# Mutations in a nanobody directed at RsfS

A tryptophan in a helix near the C-terminus is the landmark of this site on ribosomal silencing factor RsfS from Mariprofundus erugo. Around it lie aromatic and aliphatic side chains from helix and strand, bordered by loops that carry both positive and negative charges.

Target sequence: MAKDQEILEELTTAVVEALEDKKATDLLVIDVRGRCDFTDRFVLASGRSDRQLKALAQSVSEVAHRYTLPAKIEGLDAAEWLLIDLGDLVVHLFLPEVRESFQLERLWAAPAGAKSAL

Starting nanobody sequence: EVQLVESGGGLVQAGGSLRLSCAASGRTSSINVIGWFRQAPGKERTFVARIRSSDGDTYYADSVKGRFTISRDNAKNTVYLQMNSLKPEDTAIYYCAALTFRRGRLPLLYWGQGTQVTVSS

Backbone model:
């Protein structure tokens, strides 16, 4: 239990650092335990273009490989919203316009899950 | 796919009450969150309230806390918004929205067509 949480924190940190290195914006980490039945955590980030979203997703995939995790990427055709499923962590990458129109944070993020400093 | 149909809108005097309904059909088992947004004339659509299917958690915009209550009827796949102590600033088109989650798939956000609420002073 404590070891599994420690590994998730390390994976989350590595993912966030990879996204920051590739200049992602508006990063947000959300604890979804008890609110989503197939994962523990979301990481949200924005990229300026479909090309940047793909580069961000590739960087996340490289992190996943370091942790011996499969990295299934959804959304590559339109490349407006990419989802990378790492099991206990799911990464969401958006164009800013798409992120704003879907308002995922408002519908999904409860105050308890989003109380930490932005 | 999910379809959402709102009902219950209308004209009401300030201080009055209305109850909005949002009936969901289709692949409703994938709905993780369902809730309400509203759009006043010339304004952007803003969040009102939502209820999460997994734990029943509710969350309200500050402007409606204490006056509006969101609830769910599991048997009918219907979500309600009880609106009490209505004010003219609550005048808007009210939209039901449902967020669906499935493992390994992009979340999808479904919208109803909206129902008009007009609060006269």

That tryptophan is target Trp108. Residues are numbered sequentially along each chain, with no antibody numbering scheme. All structures and effects on binding described here are a prediction model's judgments, and none is measured. Each mutant is made from the current lead, the best design up to that point, and compared with it.

## p.Leu109Ile

Binder Leu109, in CDR3, becomes its β-branched isomer. The model cannot place the starting nanobody reliably, so the leucine has no assignable partners. Predicted affinity is about the same, and the starting design remains the current lead. The mutant's placement is equally uncertain, leaving no contacts to interpret.

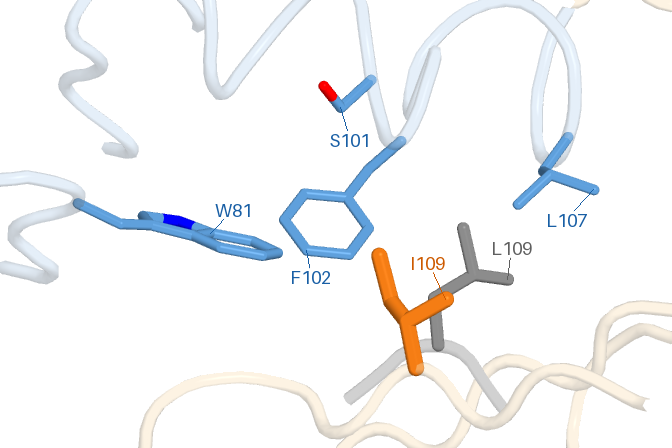
Close-up of p.Leu109Ile, with the old side chain gray, the new one orange, and target Trp81, Ser101, Phe102 and Leu107 blue. The close-ups each come from a single predicted structure, whose polar contacts are dashed; only those that persist from model to model count as bonds in the text.

## p.Arg52Gln

In CDR2, binder Arg52, also without assignable partners, gives way to a shorter, neutral amide. The mutant is predicted to bind more tightly and becomes the current lead. The complex now has a defined arrangement, with Gln52 against target Arg35. Removing a positive charge beside that arginine plausibly relieves repulsion.

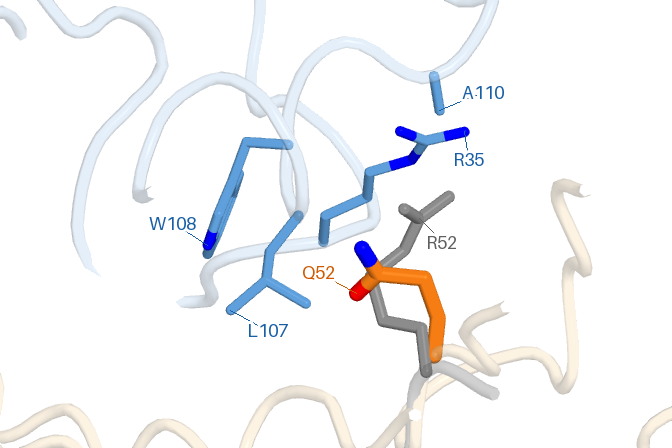
The p.Arg52Gln mutation with target Arg35, Leu107, Trp108 and Ala110.

## p.Arg103Tyr

Binder Arg103 in CDR3 forms a salt bridge with target Asp85, rests against target Phe38 and hydrogen-bonds to its backbone. Tyrosine here brings a predicted loss, and arginine stays. The model no longer settles on a binding orientation. A phenol ring could lie against phenylalanine, but it cannot supply the charge that pairs with Asp85, which may explain the result.

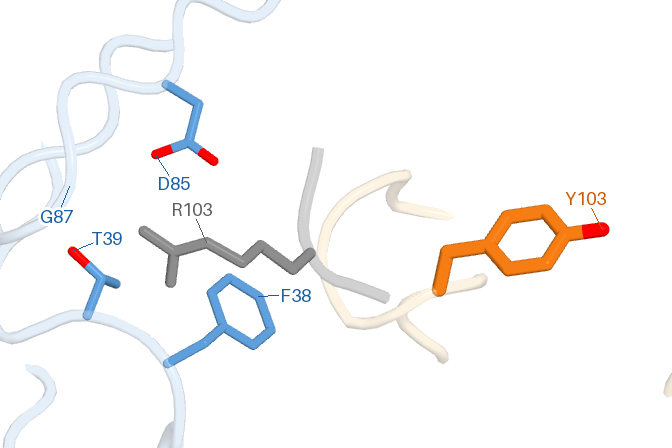
The p.Arg103Tyr mutant laid onto the earlier design's pose, with target Phe38, Thr39, Asp85 and Gly87.

## p.Asn32Asp

Binder Asn32 in CDR1 hydrogen-bonds to the backbone of target Arg35. Converting its amide to a carboxylate leaves predicted binding essentially unchanged, and the mutation is not kept. Asp32 lies against target Trp108 instead. Elsewhere, the backbone of binder Gly104 gains a hydrogen bond to target Asp85, while binder Leu106 leaves target Glu74. These exchanges may roughly cancel.

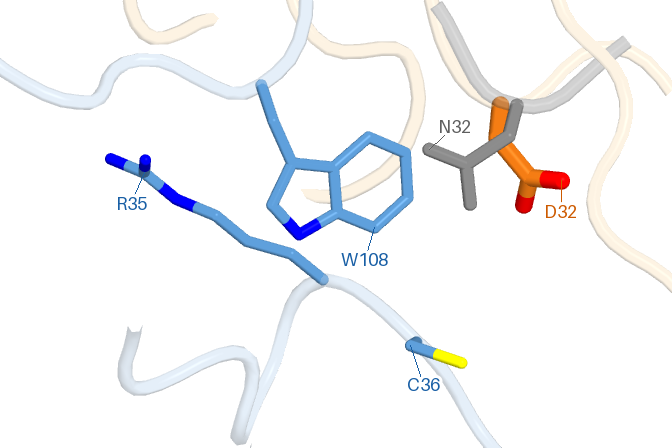
The p.Asn32Asp mutation beside target Arg35, Cys36 and Trp108.

## p.Phe101Ser

Binder Phe101 in CDR3 sits among the rings of target Phe38, Phe42 and Trp108. With serine in its place, predicted affinity falls, so the current lead stands. No dependable arrangement emerges for the mutant. A small hydroxyl side chain probably leaves this aromatic cluster without the nonpolar surface it needs.

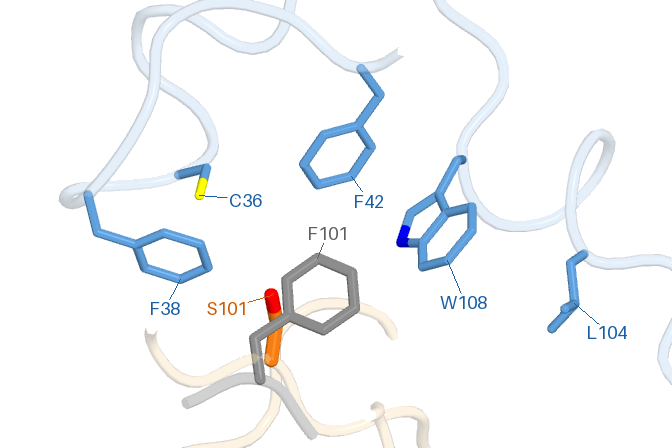
The p.Phe101Ser mutation among target Cys36, Phe38, Phe42, Leu104 and Trp108.

## p.Pro107Met

Binder Pro107, further along CDR3, lies against target strand residues Trp81 and His92. The methionine mutant is far less likely to bind, by the model, and is set aside. Its position on the target is unresolved. Proline offers a compact nonpolar surface and restricts the backbone, and a long, flexible replacement may spoil both the fit and the shape of the loop.

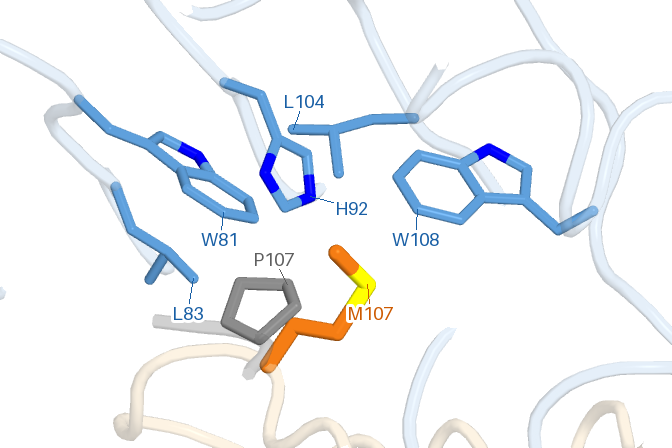
The p.Pro107Met mutation with target Trp81, Leu83, His92, Leu104 and Trp108.

## p.Phe101Glu

Glutamate now replaces binder Phe101, the partner of target Phe38, Phe42 and Trp108. This mutant is predicted to bind more weakly, and phenylalanine is retained. The model finds no convincing placement. Glutamate reaches further than serine, but burying a carboxylate among aromatic rings is likely to carry a high desolvation cost.

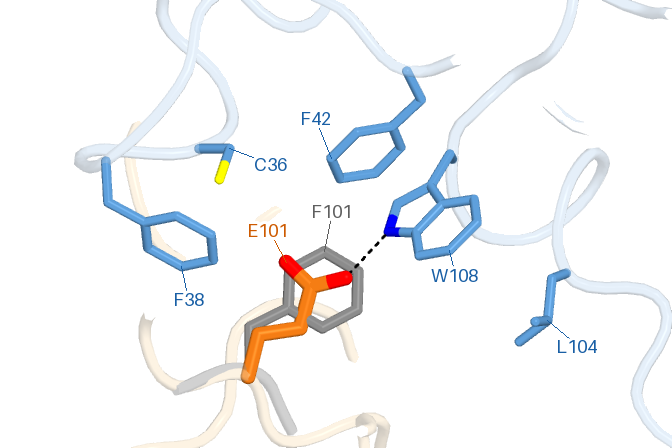
The p.Phe101Glu mutation among target Cys36, Phe38, Phe42, Leu104 and Trp108.

## p.Gly104Ser

Binder Gly104 in CDR3 only grazes target Glu74, Leu83 and Asp85. Serine produces a large predicted loss, so glycine stays. The mutant cannot be positioned with confidence. There may be no room for a side chain here, or the loop may need backbone angles that glycine adopts most easily.

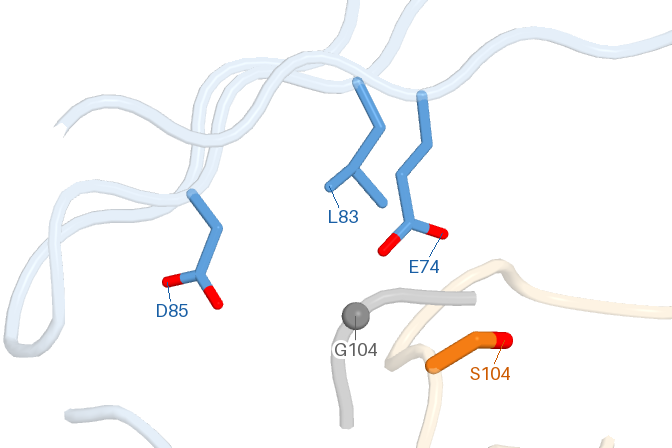
The p.Gly104Ser mutation near target Glu74, Leu83 and Asp85.

## p.Ser54Ala + p.Leu109Phe

Binder Ser54 in CDR2, which hydrogen-bonds to the backbone of target Gly34, becomes alanine. Binder Leu109 in CDR3, which contacts target Phe102, becomes phenylalanine. Predicted affinity rises, and both mutations pass into the current lead.

Ala54 merely brushes target Gly34 and Arg35, whereas Phe109 spans target Trp81, Phe102 and Leu107. Binder Phe47 now meets target Leu107, binder Arg50 hydrogen-bonds to the backbone of target Arg106, and binder Asp55 forms a salt bridge with target Arg35. Binder Leu99 and Leu106 part from target Leu104 and Glu74, respectively. Better filling of a hydrophobic patch by the ring is a reasonable explanation, but neither mutation is tested alone, so the credit belongs to the pair.

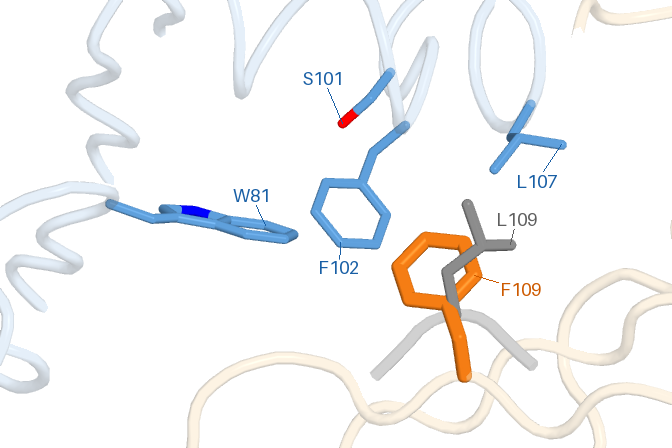
The p.Leu109Phe mutation with target Trp81, Ser101, Phe102 and Leu107.

## p.Phe101Met

In the current lead, binder Phe101 touches target Cys36, Phe38, Phe42, Leu83, His92 and Trp108. Methionine gives a predicted gain and is carried forward. Met101 keeps only Phe38, Phe42 and Trp108 as partners, while binder Val33 gains contact with Trp108. Taken with the serine and glutamate mutants, this suggests that the pocket favors a sizeable nonpolar group, and that a flexible thioether fits more comfortably than a rigid ring.

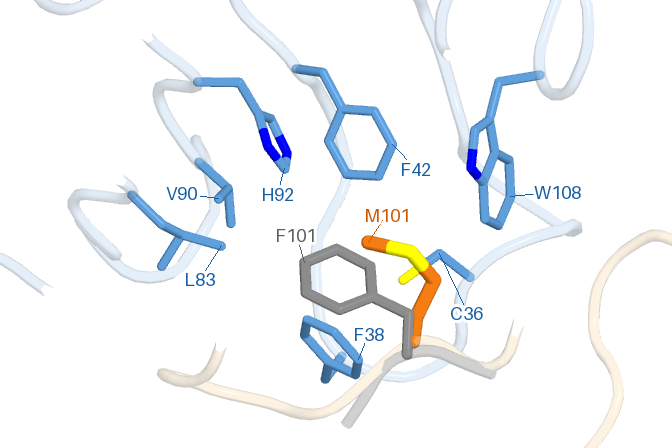
The p.Phe101Met mutation among target Cys36, Phe38, Phe42, Leu83, Val90, His92 and Trp108.

## p.Arg102Gly

Binder Arg102 in CDR3 makes only glancing contact with target Phe38. When it becomes glycine, predicted affinity falls steeply, and the mutation is dropped. The glancing contact persists, and binder Pro107 gains contact with target His92. However, binder Phe47 leaves target Leu107, and binder Arg103 loses a hydrogen bond to the backbone of target Gly87. Local contacts do not explain so large an effect; glycine may make the loop too mobile.

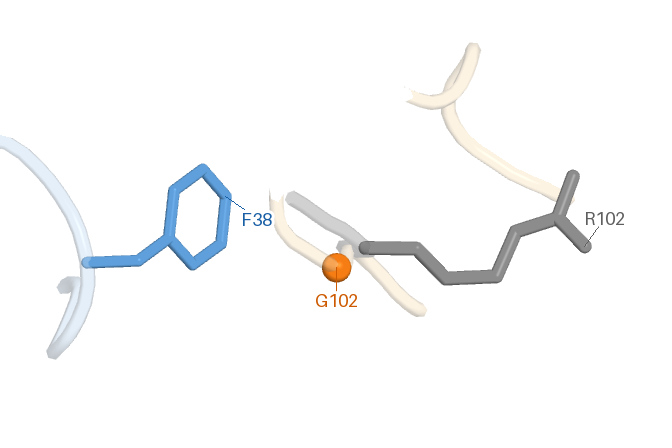
The p.Arg102Gly mutation beside target Phe38.

## p.Tyr59Phe

Binder Tyr59 in CDR2 rests on target Arg106 and Pro111. Removing its hydroxyl makes no appreciable difference to predicted binding, and the current lead keeps tyrosine. Phe59 still meets Arg106, though no longer Pro111. Neither the hydroxyl nor that proline contact appears to contribute much.

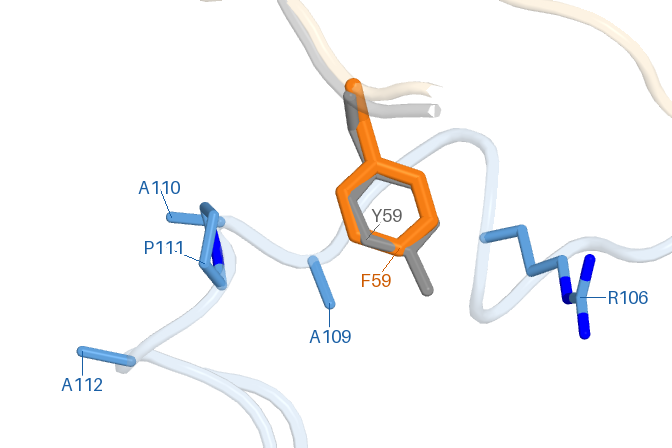
The p.Tyr59Phe mutation with target Arg106, Ala109, Ala110, Pro111 and Ala112.

## p.Arg105Val

Binder Arg105 in CDR3 lightly touches target Glu74 and Leu83. The valine mutant is predicted to bind far more weakly and is not retained. Val105 skims only Leu83. Binder Pro107 gains target His92, but binder Phe47 separates from target Leu107, and the backbone hydrogen bond from binder Gly104 to target Asp85 disappears. A β-branched residue may distort the loop, and losing a positive charge near target Glu74 and Asp85 could add to the cost.

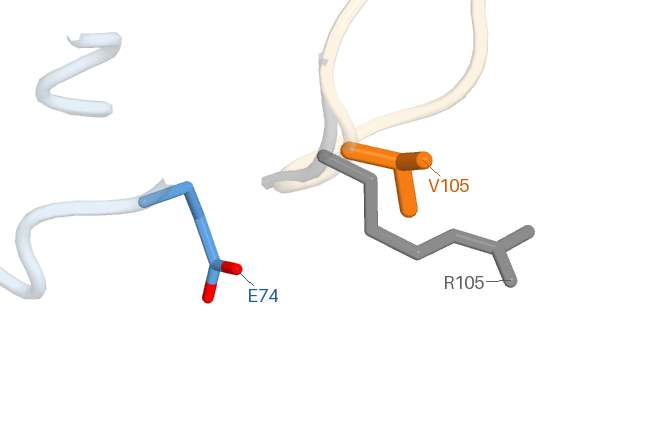
The p.Arg105Val mutation near target Glu74.

## p.Asn32Asp in a different background

Aspartate again replaces binder Asn32, which in the current lead lies against target Trp108 and no longer bonds to the Arg35 backbone. By the model, this mutant is more likely to bind, and it becomes the current lead.

Asp32 keeps the tryptophan contact. Binder Asp57 shifts its packing from target Arg35 to Pro111, and binder Arg103 loses its hydrogen bond to the backbone of target Gly87. These contacts offer no clear explanation. One possibility is that negative charge near target Arg35 helps, and now comes without the sacrifice of a hydrogen bond at position 32. A mutation that is neutral in one background can matter in another.

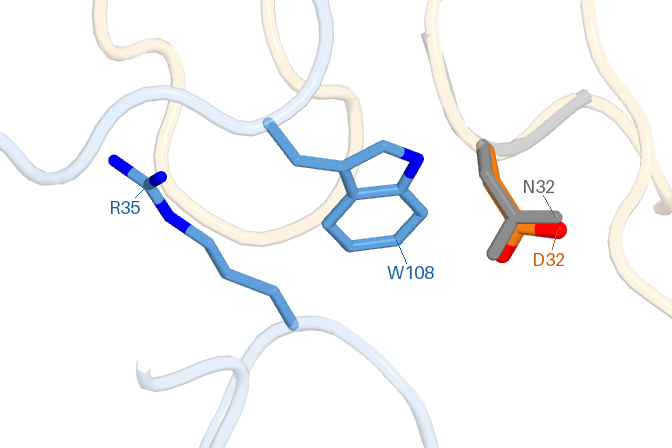
The p.Asn32Asp mutation with target Arg35 and Trp108.

## p.Asp32Lys

Lysine reverses the charge of binder Asp32, the CDR1 neighbor of target Trp108. The predicted loss is large, and aspartate stays. Lys32 still touches Trp108 and even forms a salt bridge with target Asp37, while binder Pro107 gains target His92. Yet binder Phe37 loses target Gln103, binder Tyr59 loses target Ala109, and binder Arg50 no longer bonds to the backbone of target Arg106. A cation near target Arg35 may shift the nanobody enough to outweigh the new salt bridge.

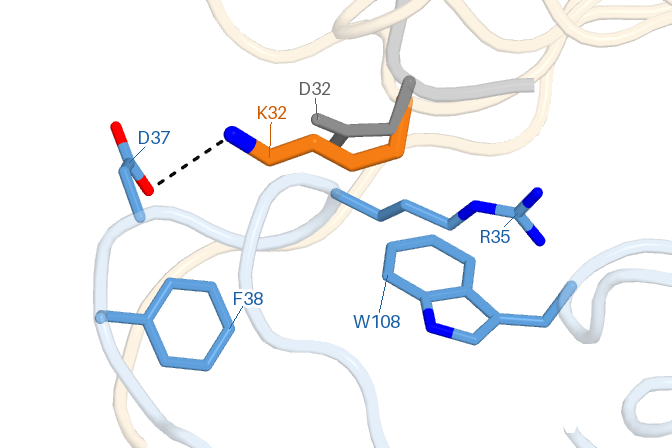
The p.Asp32Lys mutation with target Arg35, Asp37, Phe38 and Trp108.

## p.Asp55Ser

Binder Asp55 in CDR2 lies against target Arg35 and forms a salt bridge with it. Serine makes binding less likely, by the model, so the current lead is unchanged. Ser55 has no lasting target contact. Binder Gln52 gains a hydrogen bond to Arg35 but gives up target Trp108 and the Leu107 backbone, and binder Phe47 also loses Leu107. New contacts of binder Leu106 with target Glu74 and binder Pro107 with target His92 apparently cannot make up for the missing ion pair.

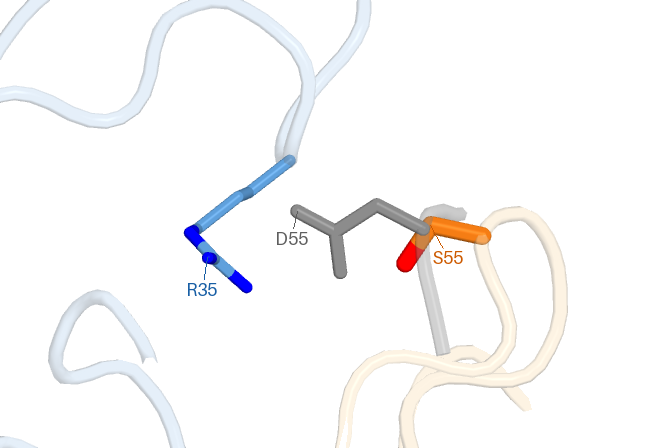
The p.Asp55Ser mutation beside target Arg35.

## p.Arg50Met + p.Tyr59Gln

Both mutations lie in CDR2. Methionine replaces binder Arg50, which contacts target Leu107 and hydrogen-bonds to the backbone of target Arg106, Leu107 and Ala109, while sitting near the like charge of target Arg35. Glutamine replaces binder Tyr59, which rests on Arg106 and Ala109. Predicted affinity falls sharply, and neither mutation is kept.

Met50 retains the Leu107 contact without the hydrogen bonds, and Gln59 scarcely reaches the tyrosine's partners. Binder Asp32 loses target Trp108, and binder Val33 loses both Leu107 and Trp108. The lost bonds and ring packing probably outweigh any relief of repulsion, although the share of each mutation is unknown.

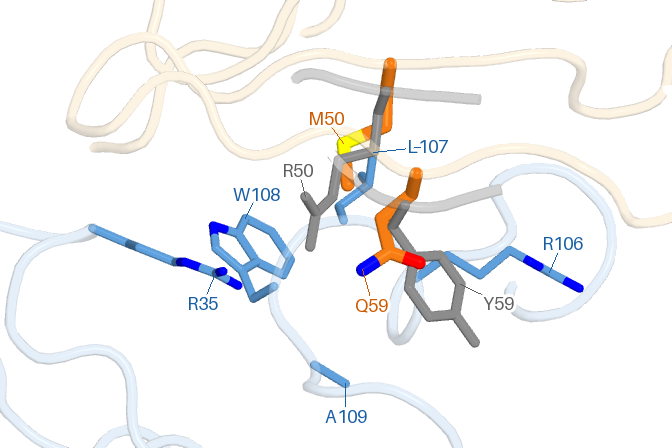
The p.Arg50Met + p.Tyr59Gln mutations with target Arg35, Arg106, Leu107, Trp108 and Ala109.

## The resulting design

The best design carries p.Asn32Asp + p.Arg52Gln + p.Ser54Ala + p.Phe101Met + p.Leu109Phe. It is predicted to bind far more tightly than the starting nanobody, and its interface is modelled with confidence.

Final sequence: EVQLVESGGGLVQAGGSLRLSCAASGRTSSIDVIGWFRQAPGKERTFVARIQSADGDTYYADSVKGRFTISRDNAKNTVYLQMNSLKPEDTAIYYCAALTMRRGRLPLFYWGQGTQVTVSS

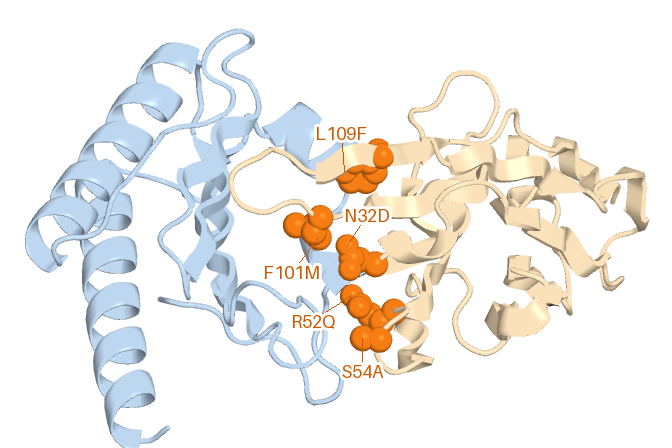
The whole final complex, with the target pale blue, the binder pale orange, and side chains that differ from the start as orange spheres.

## What RsfS asks of a binder

The predictions favor a broad nonpolar center. Binder Met101 fits among target Phe38, Phe42 and Trp108, with binder Val33 and Leu99 also meeting the tryptophan. Binder Leu106, Pro107 and Phe109 gather around target Trp81, although Phe109 is favored only as tested, together with Ala54. Framework residues Phe37 and Phe47 cover the target around Gln103 and Leu107.

At the edges, the predictions favor complementary polar groups. Near target Arg35, they prefer neutral glutamine at binder position 52 and aspartate at 32 and 55, with binder Asp57 also forming a salt bridge. Binder Arg103 pairs with target Asp85. Binder Arg50 holds the target backbone around Leu107, beside an aromatic residue at 59 that can be tyrosine or phenylalanine.

The model disfavors positive charge at binder positions 32 and 52, small polar or acidic residues at 101, removal of the charges at 55 and 103, and the joint replacement of Arg50 and Tyr59. It also favors leaving binder Arg102, Gly104, Arg105 and Pro107 intact, probably because they shape CDR3, even where their side chains hardly meet the target.